A nanobody on myotubularin-related protein 9, one step at a time

The target is myotubularin-related protein 9, a catalytically inactive member of the myotubularin phosphatase family, and the binder is a nanobody of 115 residues. Every structure and every outcome below comes from computation, from modelled complexes and how favorable their interfaces look, and nothing here was measured. Residues are numbered sequentially along each chain as shown, not by an antibody scheme.

Target sequence: MEFAELIKTPRVDGVVLHRPFLPTVEGTLCLTGHHLILSSRQDNTEELWLLHSNIDSIEKRFVGSLGSIIVKCKDLRVIQLDIPGMDECLNIASSIEVKASAPDLHHDP

Starting binder sequence: QVQLQESGGGLVQAGGSLRLSCAASGSTISGNVITWYRQAPGKQREWVATMSMSGRTVYASSVEGRFTLSRDNAKNTVYLQMNSLKPEDTAVYYCNLHVDRYEYWGQGTQVTVSS

Co-folded model of the target and the binder:
């Protein structure tokens, strides 16, 4: 079998995006090497594209089994991702922290 | 088992065009995230373009307006049309596919742009 790199939580369905003064968006979250992408299954909804290098910090919050990640961006945007499942939330947060802190990011064009 | 095969690279003069292909087997490209990266000798791997799960595309500033990412779902293939090529575009180009909990890489295809 051809070997592929396992990424702990590269893709999660059922994620709810909160942005100030905007309607929530439910969709699939995917973390690529350079972007955090959230795409809705509904035809008429916006798609979030966020560079890992634009992430300043994250904050995790848990209420029962619901996990949330507050993402603070270098351009001062703040968003919230509600992730179904505590394990999935922790894995996504860890992946964001690794990608945002990678030494190569400050040298990329 | 998912496999990616890049093709379409070669030698071309500055100002010329090439179309790269990334053919996938073992999974569909529709509904999944496809990314092209490139790496020149002695440099770090550089992001080039991404097609999202919904089919929207985003490009690195160094290639925007010159490169176009598209797909043919019937052939399960993604294309990178590269126009107005510059010597700075010389690199090995890699296709990347995110499916479920895995990312898959092709072996790369060499693009060489002579001045």
């Amino acid at each position: 079998m051809e070997f592929a790199e396992l990424i702990k939580t590269p893709r999660v369905d059922g994620v709810v995006l909160h942005r100030p003064f905007l309607p929530t968006v439910e969709g699939t979250l995917c973390l690529t090497g350079h972007h955090l992408i959230l795409s809705s299954r509904q035809d008429n909804t916006e798609e979030l594209w966020l560079l890992h290098s634009n992430i300043d910090s994250i904050e995790k919050r848990f209420v029962g089994s619901l996990g949330s990640i507050i993402v603070k961006c270098k351009d001062l945007r703040v968003i919230q991702l509600d992730i179904p499942g505590m394990d999935e939330c922790l894995n996504i947060a860890s992946s964001i922290e690794v990608k945002a802190s990678a030494p190569d990011l400050h040298h990329d064009p | 088992q998912v496999q990616l095969q890049e093709s379409g690279g070669g030698l071309v003069q500055a100002g010329g065009s090439l179309r790269l292909s990334c053919a996938a087997s073992g999974s569909t490209i529709s509904g999944n995230v496809i990314t092209w990266y490139r790496q020149a000798p002695g440099k770090q791997r550089e992001w080039v373009a991404t097609m999202s799960m919904s089919g929207r595309t985003v490009y690195a500033s160094s290639v925007e307006g010159r490169f176009t990412l598209s797909r043919d779902n019937a052939k399960n293939t993604v294309y990178l049309q590269m126009n107005s090529l510059k010597p700075e575009d010389t690199a090995v180009y890699y296709c990347n596919l995110h499916v479920d909990r895995y990312e898959y890489w092709g072996q790369g295809t060499q693009v060489t742009v002579s001045s």

The starting design lays all three of its loops on the target. In CDR1, the backbone of G31 and the side chain of N32 both hydrogen-bond to the target's R11, while V33 sits against C30 and T32. In CDR2, T50, S52 and V58 rest on the target's W49, S52 and S54 hydrogen-bond to its E47, R56 lies along E47, and M53 reaches across R11, T28, C30, I37 and S39. In CDR3, H98 covers C30 and T32, and R101, Y102, E103 and Y104 run beside the target's N-terminal stretch, from A4 to P10. Framework residue W47 adds contact with H34 and H35. This design is the first incumbent.

The first step combines V33E, V58W, R101W and Y102W. Honestly, this mutant looks like a large step backward in the predictions, so the incumbent stays. The modelled complex no longer settles into a trustworthy arrangement, so there are no new contacts to read. V33 had been resting on C30 and T32, V58 on W49 and Y102 on L6, while R101 bonded to the backbone of I7 and K8. One plausible cost is the acid at 33, which places a charge against an uncharged patch, but three large tryptophans arrive with it and the blame cannot be divided.

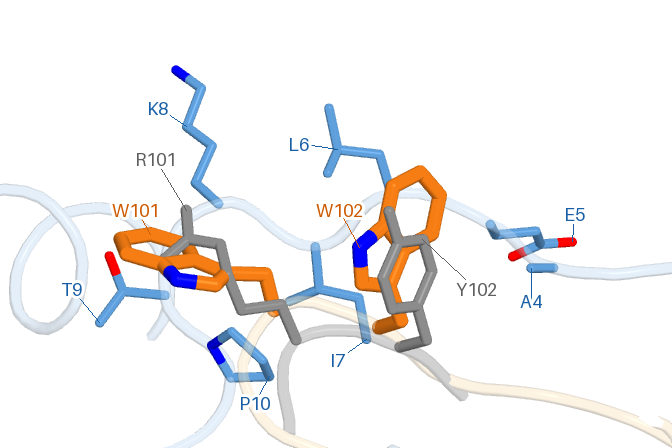
Close-up of R101W and Y102W, with the old side chains in gray, the new ones in orange and target residues A4 to P10 in blue. Only one of the repeated predictions is pictured each time, with dashes for its possible hydrogen bonds; the text goes by what most predictions agree on, which may be fewer bonds.

Note on V33Q with Y102V: predicted binding goes down, and by a lot. The incumbent is kept. Again the model offers no dependable placement. In the incumbent, V33 is a small greasy side chain against C30 and T32, and Y102 lies on L6. Glutamine is longer and polar, which may fit poorly at 33, though the pair was never separated.

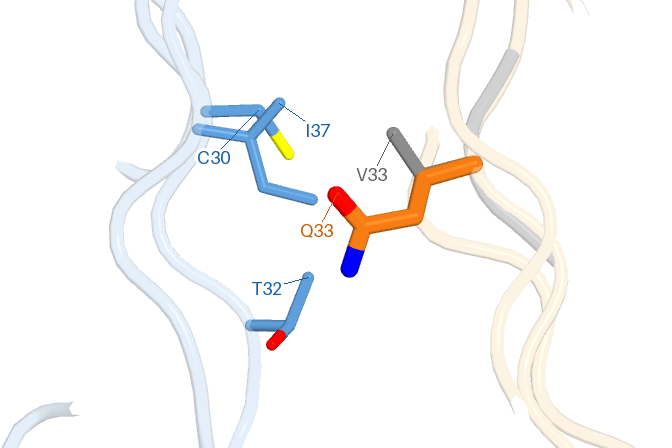
Close-up of V33Q, laid onto the earlier design's pose, near target residues C30, T32 and I37.

Introduced into the binder together, N32D, T50G, R101N and E103Y give a predicted affinity that is badly compromised, and none is carried forward. The interface cannot be placed with confidence. The incumbent's N32 bonds to R11, T50 rests on W49, R101 reaches the backbone of I7 and K8, and E103 pairs backbone to backbone with E5 while its acid sits near that residue's like charge. T50G strips away the side chain that meets W49, a likely loss. N32D is harder to fault, since an acid facing R11 is reasonable on charge alone.

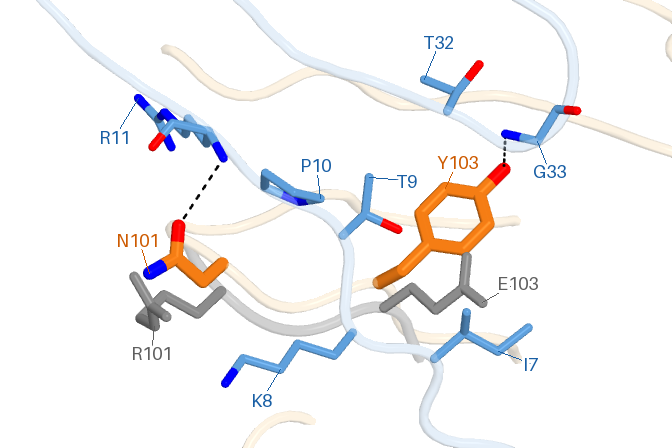
Close-up of E103Y and R101N, with target residues I7 to R11, T32 and G33.

G31L and S52A in the binder: likely a far poorer binder than the incumbent, which therefore remains. The model loses its grip on the pose here too. G31 had offered its backbone to R11, and S52 had both bonded to E47 and rested on W49. Alanine has no hydroxyl with which to keep the E47 bond, which probably hurts, but the much bulkier leucine at 31 may matter as well.

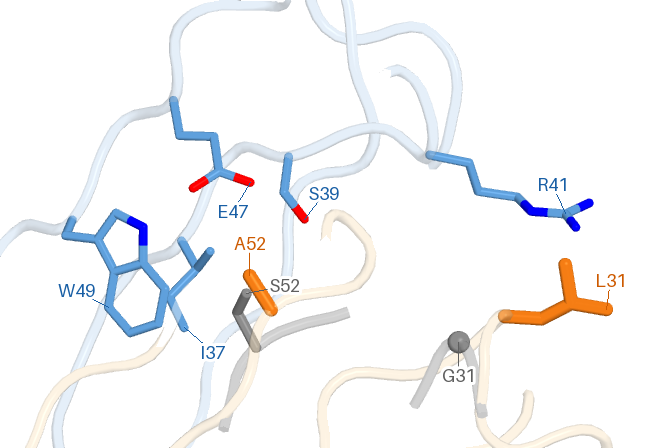
Close-up of S52A and G31L, with target residues I37, S39, R41, E47 and W49.

What S52R and R101Y do to predicted binding is weaken it severely, and the incumbent stands. No reliable arrangement emerges. Arginine at 52 has the opposite charge to E47 and might have been expected to suit it, so charge alone does not rescue this pair. Arginine is also far larger than the serine it replaces, and crowding between E47 and W49 is a fair guess. At 101, tyrosine gives up the arginine that had bonded to the backbone of K8.

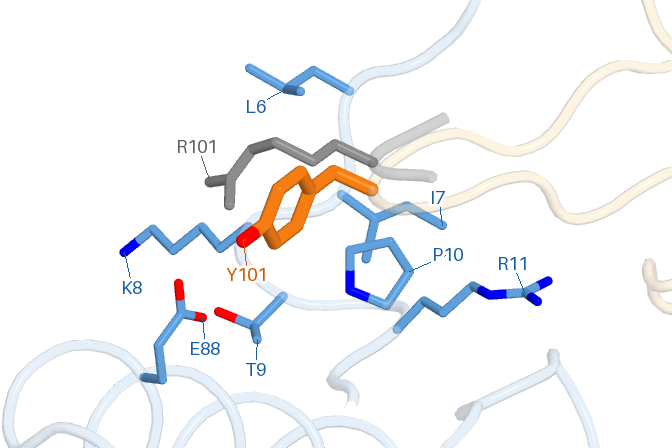
Close-up of R101Y, laid onto the earlier design's pose, with target residues L6 to R11 and E88.

After G31T, T50I, S54T and R56Y, the binder is predicted to hold on to the target far more loosely than the incumbent does, and all four are dropped. The modelled pose is not one to trust. These positions meet R11 (G31), W49 (T50) and E47 (S54 and R56). Threonine at 54 keeps the hydroxyl of serine, so it looks the least suspect, and the cause may lie among the other three, but nothing here isolates it.

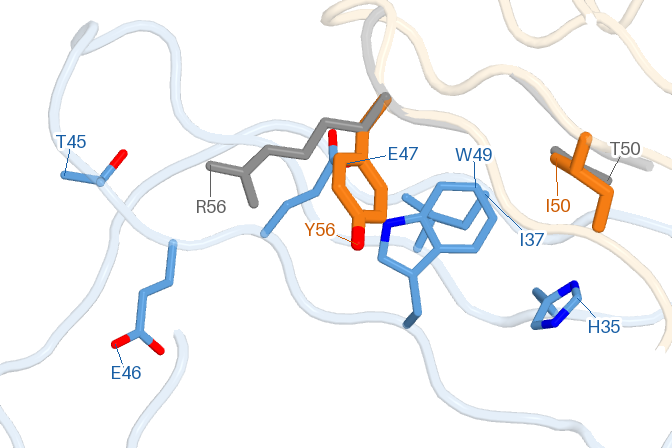
Close-up of R56Y and T50I, laid onto the earlier design's pose, with target residues H35, I37, T45, E46, E47 and W49.

Honestly, the mutant carrying V33S, S54V, Y102F and Y104F looks like a large step backward by prediction, and the incumbent holds. Once more the complex has no dependable placement. The two phenylalanines keep the aromatic rings that had rested on L6 and A4 and lose only their hydroxyls. S54V removes the hydroxyl that bonds to E47, leaving a greasy group beside an acid, and that is the more likely cost.

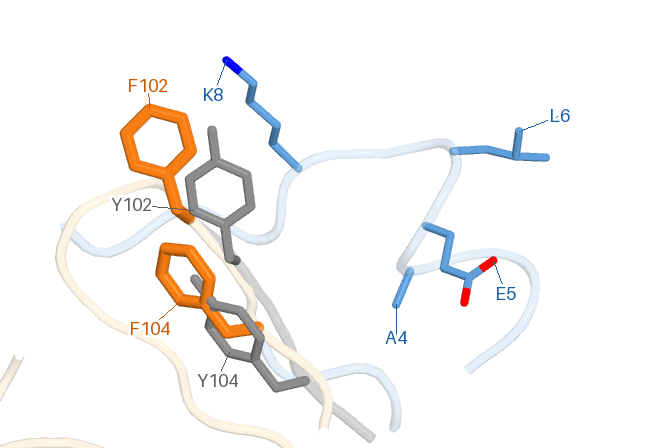
Close-up of Y102F and Y104F, with target residues A4, E5, L6 and K8.

Note on Y104N: predicted binding stays about where it was, so the substitution is not carried forward. Y104 had rested on A4 near the target's N-terminus, and asparagine finds no lasting partner there. The whole pose shifts. M53 lets go of R11, while W47 reaches D108, R56 moves onto W49 and the backbone of S54 bonds to E47. Contact with a residue as small as alanine is probably worth little, and the gains elsewhere may cover it.

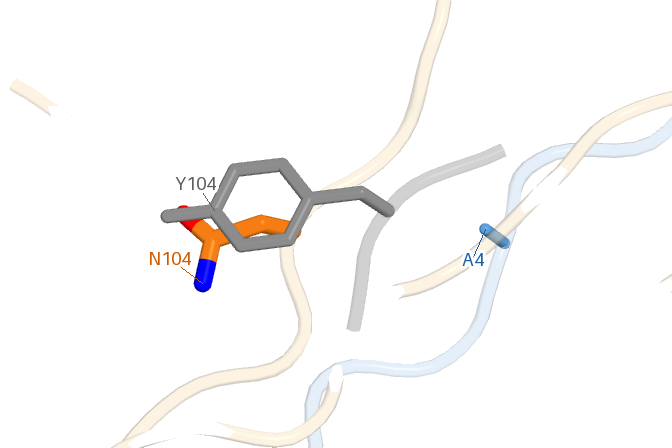
Close-up of Y104N, with target residue A4.

Introduced into the binder, M53L gives a predicted affinity that is improved, and it becomes the incumbent. This is a single substitution, so the result belongs to it. M53 had stretched over R11, T28, C30, I37 and S39, whereas L53 touches only T28, S39 and S40. The pose moves with it: W47 meets D108, S61 hydrogen-bonds to D108, and the backbones of S54 and S40 pair. Leucine stays greasy, as this spot seems to like, and the new neighboring contacts may supply the rest.

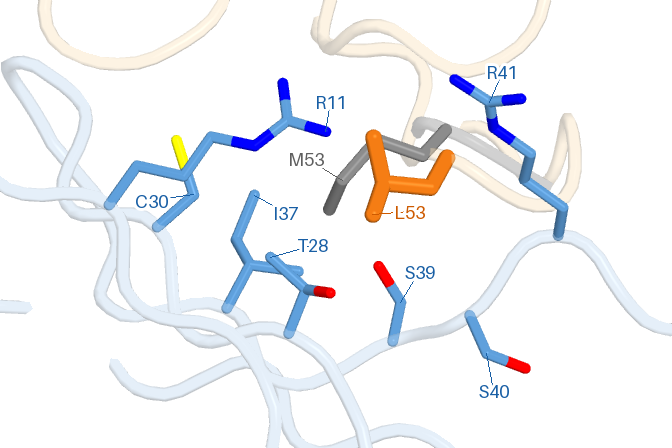
Close-up of M53L, with target residues R11, T28, C30, I37 and S39 to R41.

H98I and Y102S in the binder: likely a better binder than the incumbent, and both are carried forward. In the incumbent, H98 lies on T9, C30 and T32, and Y102 on L6 and K8. I98 now sits between P10 and T32, while S102 only grazes P10. W47 gains P109, L53 regains C30, and R56 swaps E47 for W49, at the price of the S54 backbone bond to S40. Isoleucine, compact and branched close to the backbone, may suit the P10 and T32 surface. Since the two came together, neither can claim the gain.

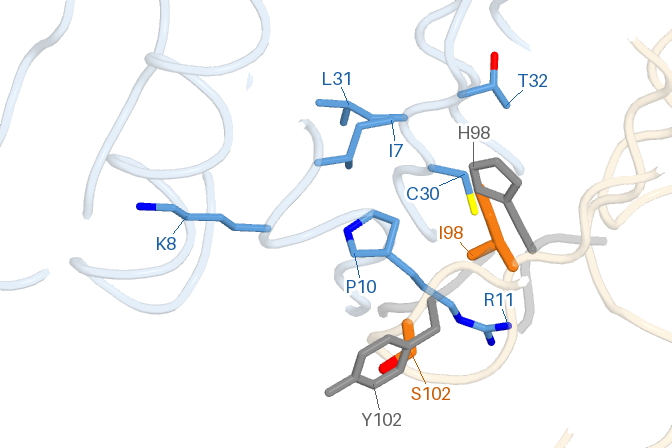
Close-up of H98I and Y102S, with target residues I7, K8, P10, R11 and C30 to T32.

What V58M, Y59L, I98L and R101N do to predicted binding is weaken it, and the incumbent keeps its place. M58 holds the same contacts with W49 and P109 as V58 did, and L59 touches P109 as lightly as Y59. The changes are in CDR3, where L98 keeps P10 but loses T32, and N101 rests on T9 and P10 but gives up the salt bridge R101 had formed with E88. W47 also leaves P109. The poorer fit of leucine against T32 is a likely contributor, though the step does not isolate it.

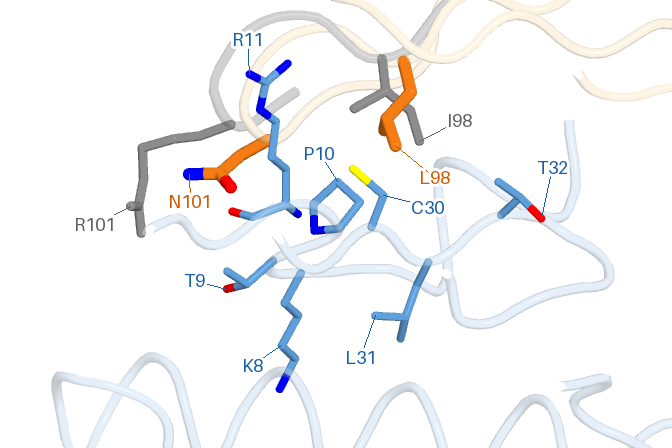
Close-up of I98L and R101N, with target residues K8 to R11 and C30 to T32.

After L53H and E103L, the binder is predicted to hold on to the target far more loosely than the incumbent does, and neither is kept. This time the new contacts can be read, and they do not account for so large a drop. H53 stays on T28, C30 and S39 and even bonds to S39, and L103 rests on P10, where E103 had only skimmed I7 and P10. W47 does lose P109. Histidine is more polar than leucine, which may cost something at 53, but that is a guess.

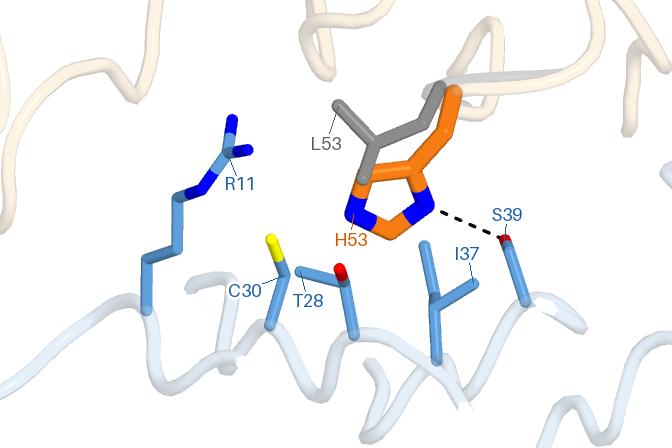
Close-up of L53H, with target residues R11, T28, C30, I37 and S39.

Honestly, the mutant with S54T, R56N, V58K and R101N looks like an improvement in the predictions, and it becomes the incumbent. T54 keeps the bond to E47, and N56 adds another to the same acid in place of R56's contact with W49. K58 stays on W49 but leaves P109. N101 gives up the salt bridge to E88 and merely skims K8, P10 and R11. The extra polar partner for E47 is a plausible source of the gain, and the lost salt bridge seems affordable here, though the four were not tested apart.

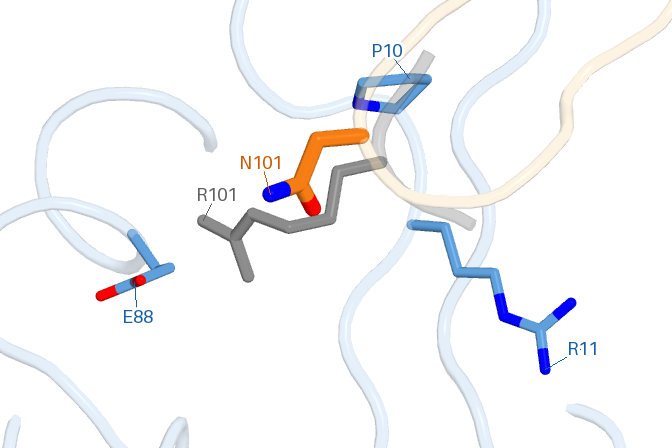
Close-up of R101N, with target residues P10, R11 and E88.

Note on I98L: predicted binding goes down, so I98 stays. This is a clean test of the position. I98 sits against P10 and T32, while L98 only brushes L31, and L53 picking up R11 does not make up for it. The two side chains are the same size and equally greasy, so shape is the likely difference.

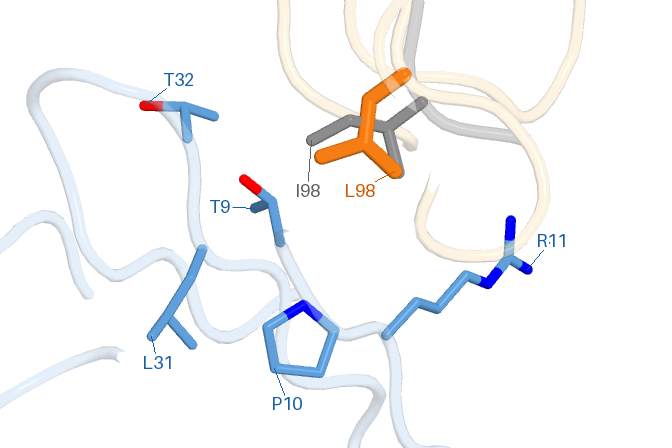
Close-up of I98L, with target residues T9 to R11, L31 and T32.

Introduced into the binder, K58L and I98M give a predicted affinity that is compromised, and the incumbent is unchanged. L58 touches more than K58 did, adding H35 and P109 to W49, and both the G31 backbone and L53 gain R11. M98, however, keeps P10 and loses T32. That loss may outweigh the gains, with methionine too slender and flexible to fill the space isoleucine does, but K58L could share the blame.

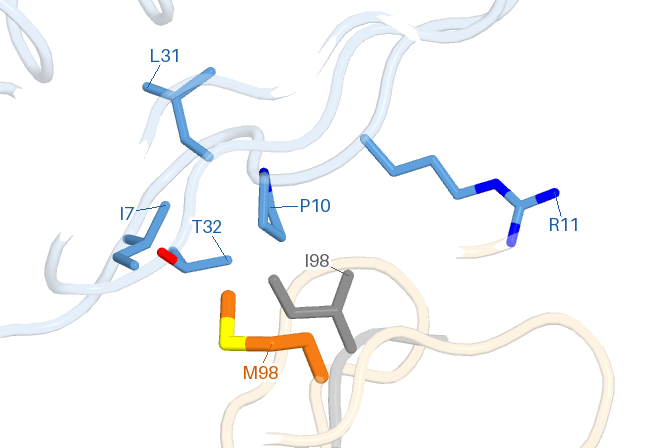
Close-up of I98M, with target residues I7, P10, R11, L31 and T32.

Y59F and N101A in the binder: likely on par with the incumbent, which is kept. F59 touches P109 as faintly as Y59 did, and A101 skims K8, P10 and R11 just as N101 does. With contacts this slight and unchanged, a flat result is unsurprising, and neither the hydroxyl at 59 nor the amide at 101 appears to matter much.

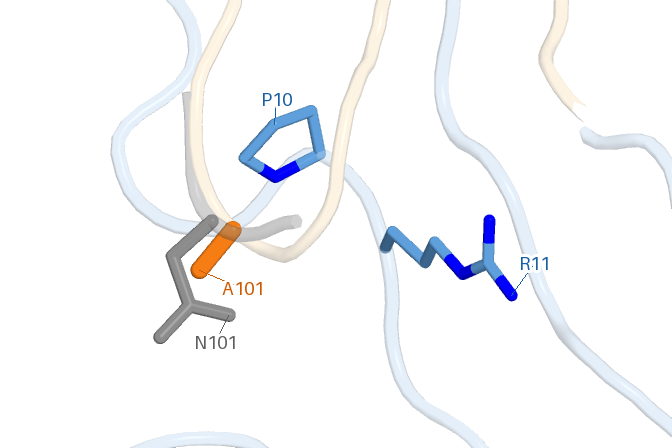
Close-up of N101A, with target residues P10 and R11.

What V33T and D100E do to predicted binding is strengthen it, and both are carried forward into a new incumbent. The contacts do not explain why. V33 had rested on C30, T33 only brushes C30 and T32, and L53 lets go of C30. E100 stays lightly against R11, as D100 did, and no longer touches P10. Both exchanges are mild: threonine is close to valine in size, and glutamate preserves the acid near R11.

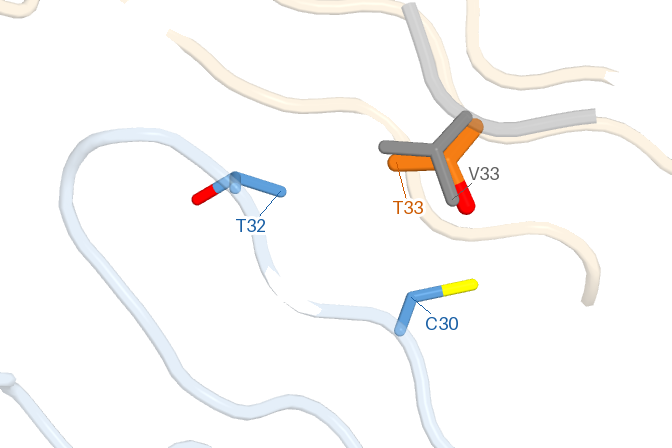
Close-up of V33T, with target residues C30 and T32.

That last incumbent is the best design of the run, predicted to be far better than the start. It carries V33T, M53L, S54T, R56N, V58K, H98I, D100E, R101N and Y102S.

Final binder sequence: QVQLQESGGGLVQAGGSLRLSCAASGSTISGNTITWYRQAPGKQREWVATMSLTGNTKYASSVEGRFTLSRDNAKNTVYLQMNSLKPEDTAVYYCNLIVENSEYWGQGTQVTVSS

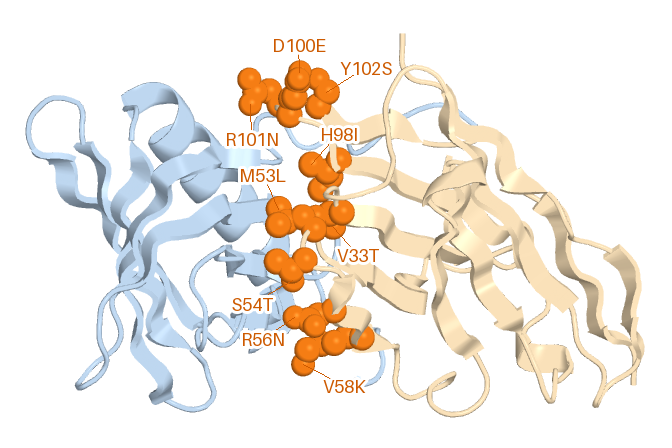
The whole final complex, with the target in pale blue, the binder in pale orange and the side chains that differ from the start as orange spheres.

What the predictions favor for this target is a polar CDR2 rim around a small greasy center. The target's E47 is met by S52, T54 and N56, all uncharged hydrogen-bonding side chains. Substitutions that removed the hydroxyl at 52 or 54, or put arginine at 52, appeared only in groups that fared far worse. W49 supports T50, S52 and K58. Position 53, over T28 and S39, favors leucine over methionine, and histidine there belonged to a failed pair.

In CDR3, position 98 is the clearest lesson: isoleucine against P10 and T32 is preferred, leucine alone is worse, and methionine did no better in company. E103 is worth keeping, since in the final model it bonds to the backbone of I7, and both steps that replaced it fell far short, though never on their own. Position 101 touches little and accepts asparagine or alanine in the later designs, while 102 accepts serine. Large aromatics at 101 came only with big predicted losses, always alongside other changes.

In CDR1, N32 holds R11 and is best left alone. Position 33 takes threonine, whereas glutamate, glutamine and serine there sat in failed groups, so caution is fair but the case is unproven. The broader advice is to avoid bulk or charge where a small side chain already fits, and to change few positions at a time so that each result can be read.